# Fitting a nanobody to an IS66 accessory protein

The surface this nanobody covers is a patch of strands, loops and helix on TnpB, an IS66 family insertion sequence accessory protein from Sutterella. The sequence shown may be a single domain.

Target: MKLDFGDRRITIVLAPVDMRYGYAALSRFAQERLFIDPDGGGDVVVFVGKHRKTAKVIWSDVCGGWLLYRRLHQQKFARFMAKLESQTVLNFTADEVISFLDGKSKTG

Starting nanobody: QVQLVESGGGLVQPGGRLRLSCAASGFTDSINFMQWYRQSPGTERELVAAIQVGSGRGDYGDSVKGRFTISRDNAKTTVYLEMNSLKPEDTATYYCSALTDDGQYWGRGTQVTVSS

Predicted complex (target, then binder):
């Protein structure tokens, strides 16, 4: 299966969330904590579990909401570093997110 | 030591302007988002604006869209909230927050009062 997020903006949430949450609870977190509405169709929100072995991705299209759950067998998802002090602004492409969900390291 | 220090609050007339600053220091974990919250007495603390550190994208609550702008200074670890067209209902204590991979951190707050 190949994921295609189109022109949607991609947000990766590193803050711990309860990975038992379904679409509704994850969407509420994004709306309440980030002002990002996955139901709007313009955003993909990636949540990474505390131990970086699980991830959930939510987005929507005209027909409804999607929740993708990914669990790695032995590897952990790559650790993202977002640096406030850095002059480097990291933007995430769909290909980078897809590579991340496959457990691959982001080459920086 | 992780530290968030707000400044720039004060008393302004309706229609006035203020710029709040939040200086972040001591963070070794990833800061995913910087946020501004506000709280009036007797109410719950509410999110006002958030900025994604990686992309620089800012997002806002409906009551402040078009009036407030969240930004950051690439040369310093400072996040700003530019507040224009201030209304009496914007009166609150404003808190800076950092949402990190280790959880959420808070500043001590700065008071904004909009009154004649």
């Amino acid at each position: 299966m190949k994921l295609d997020f189109g022109d949607r903006r991609i947000t990766i949430v590193l803050a711990p969330v309860d990975m038992r949450y379904g679409y509704a609870a994850l969407s509420r977190f994004a709306q309440e904590r980030l002002f990002i509405d996955p139901d709007g169709g313009g955003d993909v929100v990636v949540f990474v579990g505390k131990h970086r072995k699980t991830a959930k991705v939510i987005w929507s299209d005209v027909c409804g909401g999607w929740l993708l759950y990914r669990r790695l067998h032995q590897q952990k998802f790559a650790r993202f570093m977002a640096k406030l002090e850095s002059q480097t602004v990291l933007n995430f492409t769909a290909d980078e997110v897809i590579s991340f969900l496959d457990g691959k390291s982001k080459t920086g | 030591q992780v530290q968030l220090v707000e400044s720039g609050g004060g008393l302004v007339q309706p229609g006035g302007r203020l710029r709040l600053s939040c200086a972040a220091s001591g963070f070794t974990d990833s800061i995913n988002f910087m946020q501004w919250y506000r709280q009036s007495p007797g109410t719950e603390r509410e999110l006002v604006a958030a900025i994604q550190v990686g992309s620089g994208r800012g997002d806002y609550g409906d009551s402040v869209k078009g009036r407030f702008t969240i930004s950051r200074d690439n040369a310093k670890t400072t996040v700003y909230l530019e507040m224009n067209s201030l209304k009496p209902e914007d009166t609150a204590t404003y808190y800076c927050s950092a949402l990190t991979d280790d959880g959420q951190y808070w500043g001590r707050g700065t008071q904004v009062t909009v009154s004649s």

Residues are numbered sequentially along each chain, not by an antibody scheme. Every structure and outcome here comes from computer predictions, not from measurement. Each mutant is built on the best design so far, called the incumbent, and compared with it. Substitutions are always in the binder.

## 1. Position 32

Q: Binder N32, in CDR1, hydrogen-bonds to the backbone of target I12 and L14 and rests against L14. What does N32->A do?

A: Predicted affinity decreases sharply, and the mutant cannot be placed reliably on the target. Alanine has no amide to offer those backbone groups, so an anchor is probably lost.

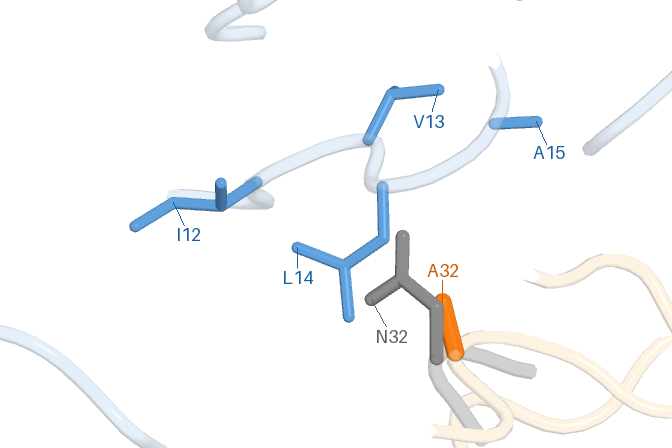
N32->A near target I12, L14 and A15, with the old side chain gray, the new one orange and target residues blue. Each close-up shows one of several predicted models, with close polar atoms joined by dashes; the text goes by what most predictions agree on, which may be fewer bonds.

## 2. Positions 101 and 104

Q: In CDR3, D101 lies against target L14, and Q104 hydrogen-bonds to target R33. How does D101->F + Q104->W fare?

A: The pair is predicted to weaken binding, and its placement is uncertain. Two bulky aromatics may fit poorly where polar residues sat, but their effects cannot be separated.

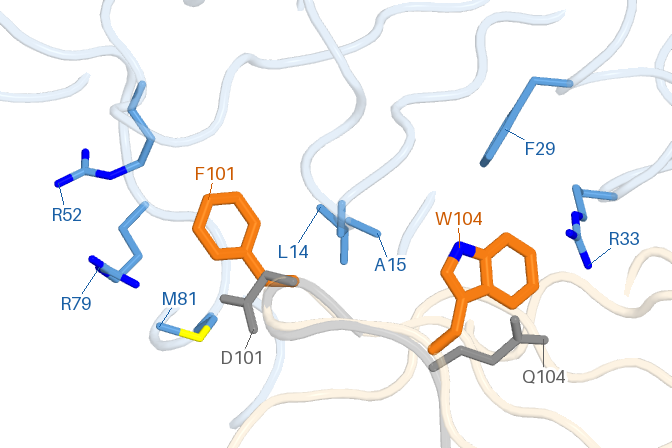
D101->F + Q104->W near target L14, R33 and R79.

## 3. Position 32

Q: What if N32->Y replaces the asparagine that bonds to the backbone of target I12 and L14?

A: This is computed to be strongly unfavorable, with no dependable binding geometry. Both a smaller and a larger residue now fare badly, which suggests that the amide's reach and hydrogen bonding matter.

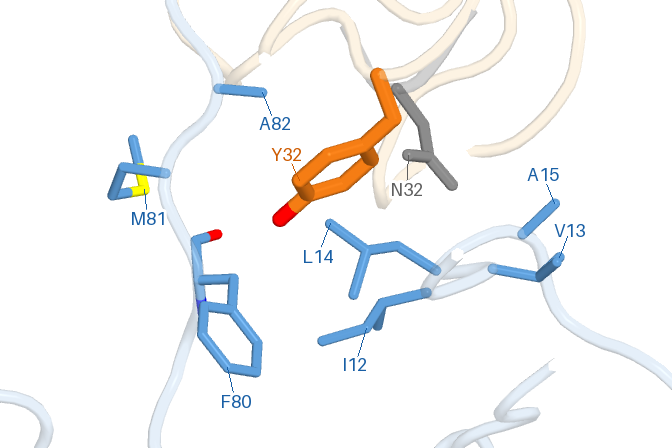
N32->Y, overlaid on the earlier design's pose, beside target I12, L14 and F80.

## 4. Positions 57 and 59

Q: In CDR2, R57 forms a salt bridge with target D43 and contacts target I36 and the like-charged R9. Binder D59 lies against target F35. What follows from R57->K + D59->E?

A: A large drop in affinity is predicted, and the complex is poorly defined. Both charges are preserved, so side-chain length or shape probably matters at one or both positions.

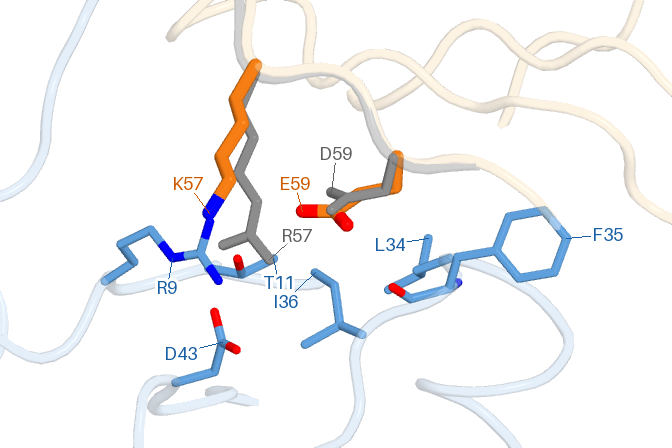
R57->K + D59->E, overlaid on the earlier design's pose, with target R9, F35, I36 and D43.

## 5. Position 30

Q: S30, in CDR1, hydrogen-bonds to the backbone of target F80. What is the effect of S30->Q?

A: It is predicted to be deleterious, and no trustworthy arrangement emerges. Glutamine can also hydrogen-bond, but its long polar side chain may not suit this spot.

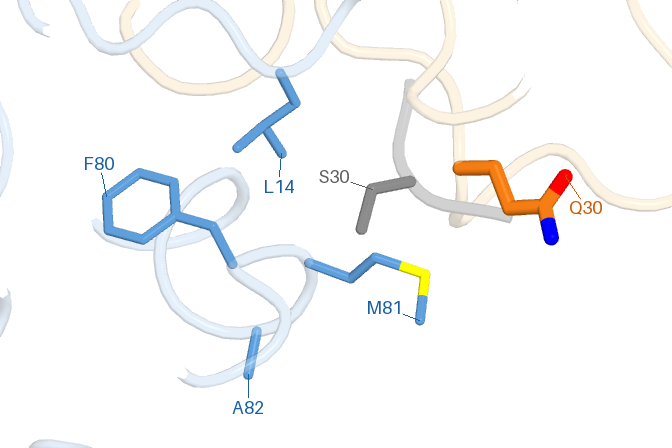
S30->Q beside target L14, F80 and M81.

## 6. Position 104

Q: Q104 has a hydrogen bond to target R33. How does Q104->L compare?

A: The substitution is predicted to weaken binding greatly, leaving the binder's position unresolved. Leucine's side chain cannot accept a hydrogen bond from arginine, a contact this particular design may rely on.

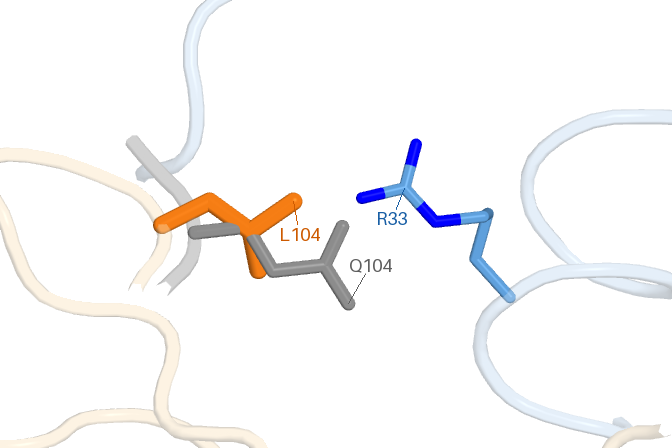
Q104->L, overlaid on the earlier design's pose, next to target R33.

## 7. Position 55

Q: S55, in CDR2, only grazes target V89, L90 and N91. What happens with S55->M?

A: Predicted affinity falls steeply, and the docking is unreliable. A lightly contacting residue is not necessarily free to change: this turn may have little room for a long side chain.

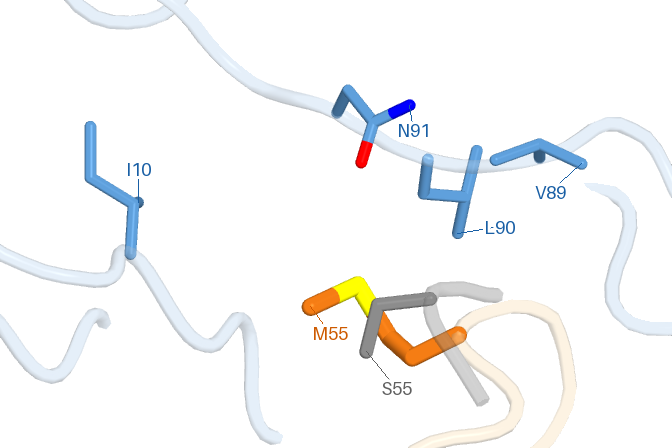
S55->M near target V89, L90 and N91.

## 8. Position 55

Q: At the same serine, just brushing target V89 to N91, what does S55->Q do?

A: It is computed to be unfavorable. Q55 hydrogen-bonds to the backbone of target I10, binder N32 gains a bond to the backbone of target A15, and binder D59 forms a salt bridge with target R9. However, binder R57 loses both target I36 and D43. The longer residue may shift CDR2, trading away more than it gains.

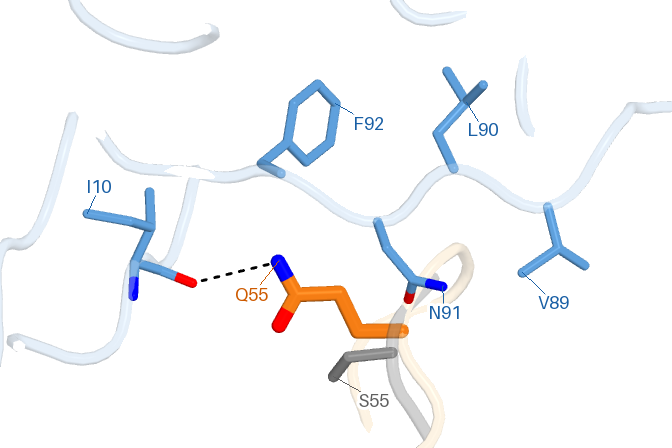
S55->Q with target I10, V89, L90 and N91.

## 9. Position 99

Q: L99, in CDR3, nestles against target A15. What comes of L99->M?

A: The mutant is predicted to be highly deleterious and has no well-defined complex. Both residues are hydrophobic, so leucine's branched shape may be what counts.

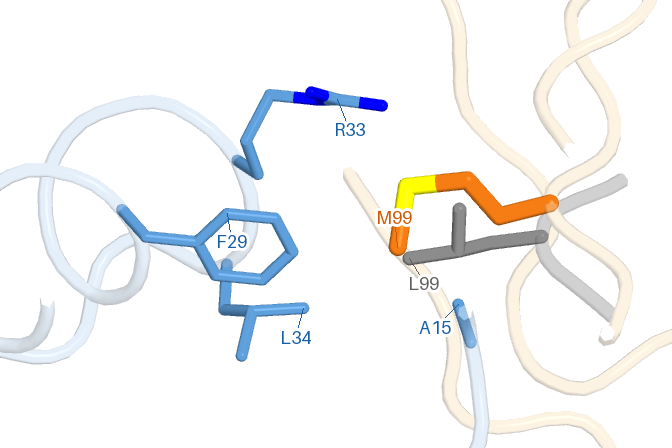
L99->M near target A15, R33 and L34.

## 10. Position 30

Q: What happens when S30->V replaces the serine bonded to the backbone of target F80?

A: Predicted affinity increases, and this mutant becomes the incumbent. V30 sits against target L14 and M81. Meanwhile, binder V53 loses target A82 and L84, and binder R72 loses its bond to the L84 backbone. Given the glutamine result, a compact nonpolar side chain seems to suit these greasy neighbors better than a polar one.

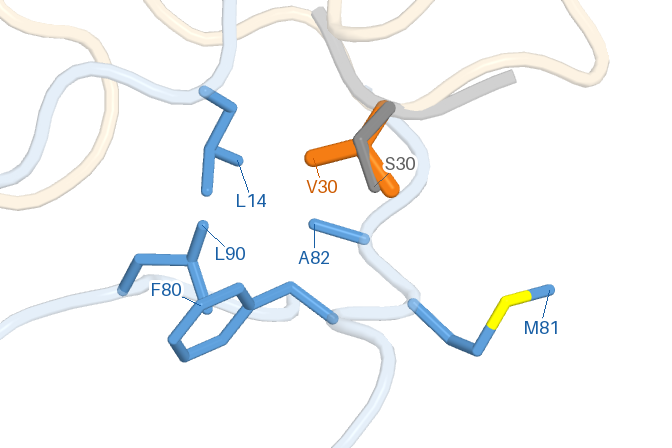
S30->V among target L14, F80 and M81.

## 11. Position 101

Q: D101 rests on target L14. What does D101->N change?

A: It is predicted to be neutral, so the incumbent stays. N101 keeps the L14 contact with nearly the same shape, suggesting that the negative charge contributes little here.

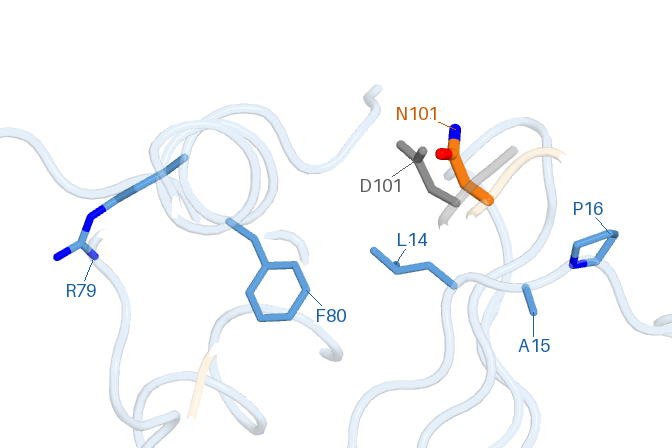
D101->N near target L14, A15 and R79.

## 12. Position 104

Q: With V30 in place, how does Q104->Y fare at the residue that hydrogen-bonds to target R33?

A: The change is computed to be very unfavorable, and the binding mode is uncertain. As with leucine, this design may depend on the glutamine's bond, which tyrosine's rigid ring could struggle to reproduce.

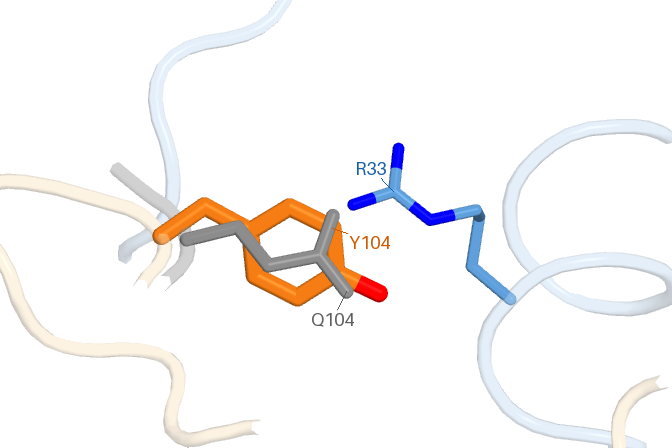
Q104->Y, overlaid on the earlier design's pose, beside target R33.

## 13. Positions 100 and 103

Q: In CDR3, T100 skims target L14, A15 and P16, while G103 just reaches P16. What about T100->I + G103->E?

A: Binding is predicted to weaken substantially, with no reliable placement. Replacing glycine could restrict the loop, or the added bulk could crowd target P16. Neither substitution is tested alone.

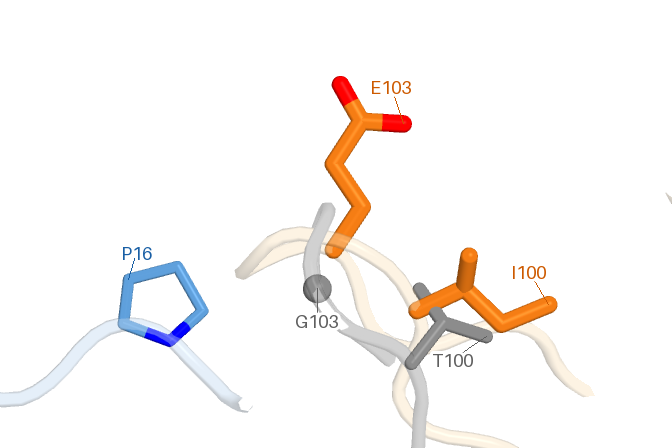
T100->I + G103->E, overlaid on the earlier design's pose, near target P16.

## 14. Positions 33 and 57

Q: Binder F33, in CDR1, presses against target T11 and L34. Binder R57 pairs with target D43 and contacts R9 and I36. What does F33->E + R57->V do?

A: Predicted affinity decreases greatly, and the complex is unresolved. The mutant puts a charge where an aromatic ring sat and removes a salt-bridge partner. Either could account for the loss.

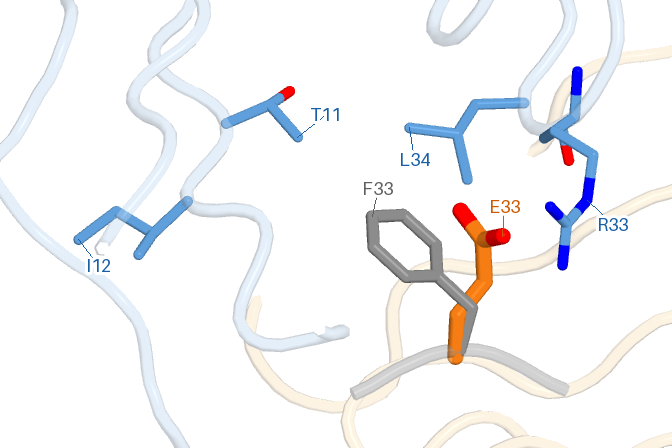
F33->E, overlaid on the earlier design's pose, with target T11, R33 and L34.

## 15. Positions 33 and 102

Q: Binder F33 contacts target T11 and L34, and D102 in CDR3 lies at the edge of target P16. How does F33->R + D102->S fare?

A: The pair is predicted to be severely deleterious and cannot be docked with confidence. Either charge at position 33 may be a poor match for target L34, though both tests include a second substitution.

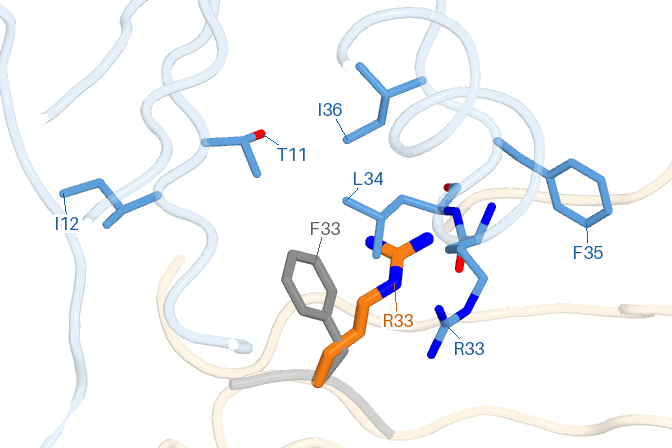
F33->R, overlaid on the earlier design's pose, with target T11, R33 and L34.

## 16. Position 50

Q: A50, in CDR2, makes only glancing contact with target R33 and L34. What is the effect of A50->S?

A: It is predicted to strengthen binding and joins V30 in the incumbent. S50 merely brushes target L34, while binder N32 gains a hydrogen bond to the backbone of target A15. The benefit may be indirect, since serine's own contacts do not explain it.

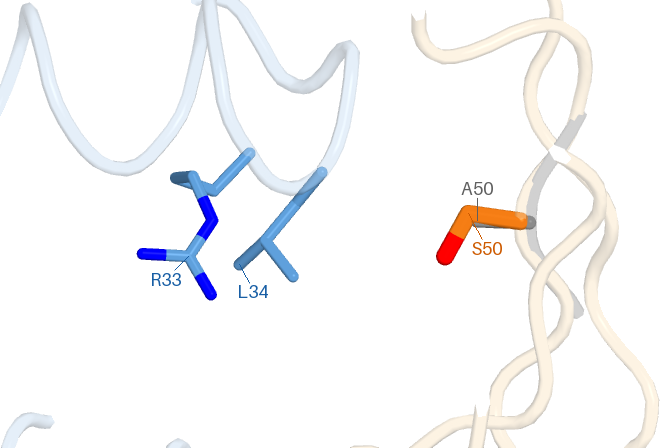
A50->S beside target R33 and L34.

## 17. Position 104

Q: Q104 still hydrogen-bonds to target R33. What does Q104->Y do in a design carrying S50?

A: This time predicted affinity is essentially unchanged, and Q104 is retained. Y104 only grazes target R33, but binder V53 gains contact with target V89, and binder D101 forms a salt bridge with target R52. These may offset the lost bond. Comparison with mutant 12 shows that a substitution's effect can depend on its background.

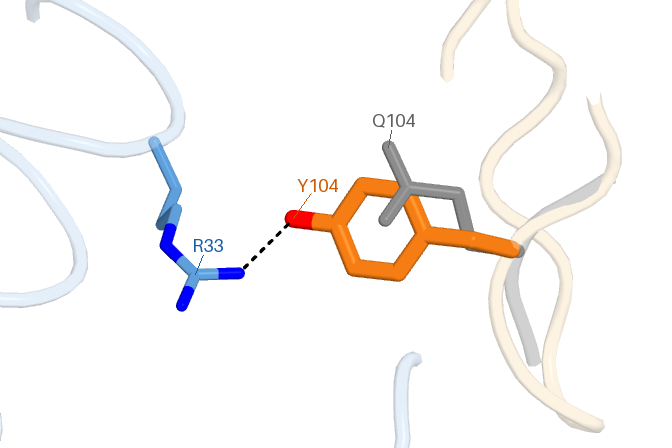
Q104->Y next to target R33.

## 18. Positions 29 and 101

Q: D29, in CDR1, has no consistent target contact. D101 rests on target L14 and, in this incumbent, forms a salt bridge with target R79. What follows from D29->S + D101->N?

A: The pair is predicted to be beneficial, and both substitutions enter the incumbent. S29 lightly touches target T88, while N101 keeps L14 and hydrogen-bonds to target E85. Binder V30 gains target E85, Q87 and L90, and binder N32 loses its bond to A15.

Removing two negative charges may let the loop around target E85 settle closer. D101->N alone is neutral in mutant 11, but that background differs, so neither substitution can take sole credit.

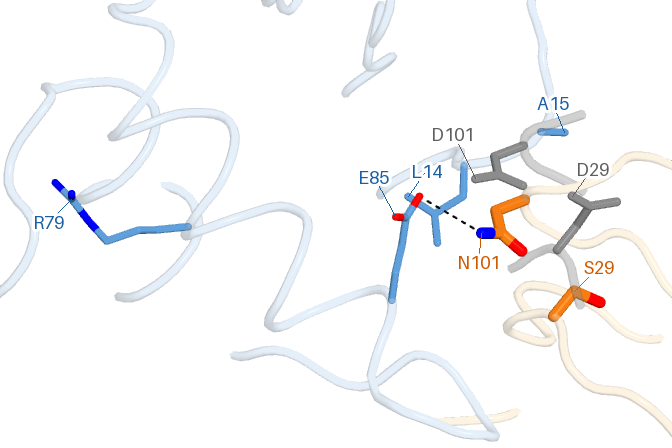
D29->S + D101->N with target L14, R79 and E85.

## 19. Positions 32 and 103

Q: N32 bonds to the backbone of target I12 and L14 and lies against L14, while G103 skims target P16. What does N32->Y + G103->A do?

A: It is computed to be markedly unfavorable. Y32 still contacts L14 but makes neither backbone bond, and A103 remains at the fringe of P16. Binder V30 loses target L14 and L90, and binder I31 loses its backbone bond to target T88. Tyrosine probably displaces CDR1, in keeping with mutant 3, though a contribution from A103 cannot be excluded.

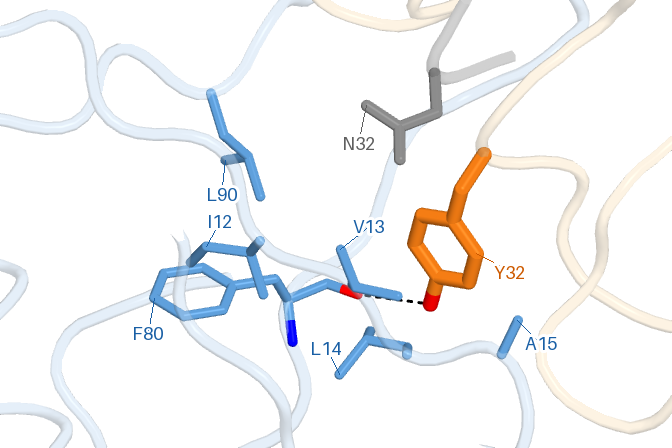
N32->Y near target I12, L14 and L90.

## The resulting design

The best design overall is mutant 18, which carries D29->S + S30->V + A50->S + D101->N. It is predicted to bind far more strongly than the starting nanobody, and its interface is modelled with confidence.

Final nanobody: QVQLVESGGGLVQPGGRLRLSCAASGFTSVINFMQWYRQSPGTERELVASIQVGSGRGDYGDSVKGRFTISRDNAKTTVYLEMNSLKPEDTATYYCSALTNDGQYWGRGTQVTVSS

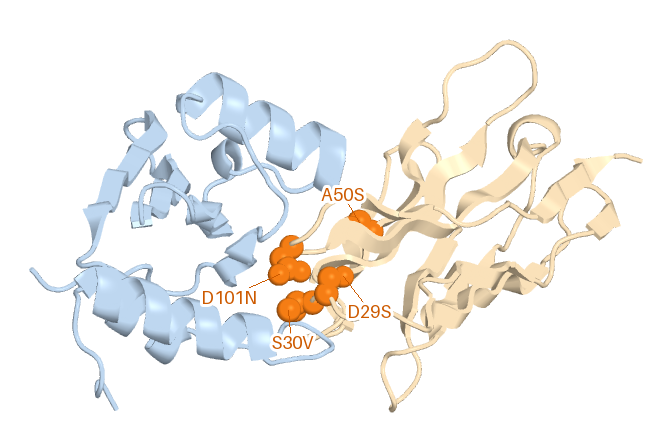
The final complex, with the target pale blue, the binder pale orange and side chains that differ from the start as orange spheres.

## What this target wants from a binder

The predictions favor an interface centered on CDR1. A compact hydrophobic residue at binder position 30 meets target L14, E85, Q87 and L90, while the backbone of binder I31 bonds to target T88 and L90. Position 32 favors asparagine, which bonds to the backbone of target I12 and L14. Phenylalanine at 33 covers target T11 and L34, although it is only tested in paired substitutions.

Around this core, the predictions favor leucine at 99 against target A15 and small residues at 50 and 55, both serine here. Arginine at 57, bridging to target D43, and aspartate at 59, against target F35, appear worth keeping. Uncharged polar residues at 29 and 101 are favored as a pair. Glutamine at 104, bonded to target R33, is the safest choice tested, though tyrosine is tolerated in one background. Binder Q35, L47 and Q52 also contact the target throughout but remain untested.

The predictions argue against replacing N32, placing long side chains at 30 or 55, or swapping L99 for methionine. Less directly, they discourage a charge at 33 and added bulk at 100 and 103. Even conservative substitutions can be costly on this surface, and extra contacts do not guarantee higher predicted affinity.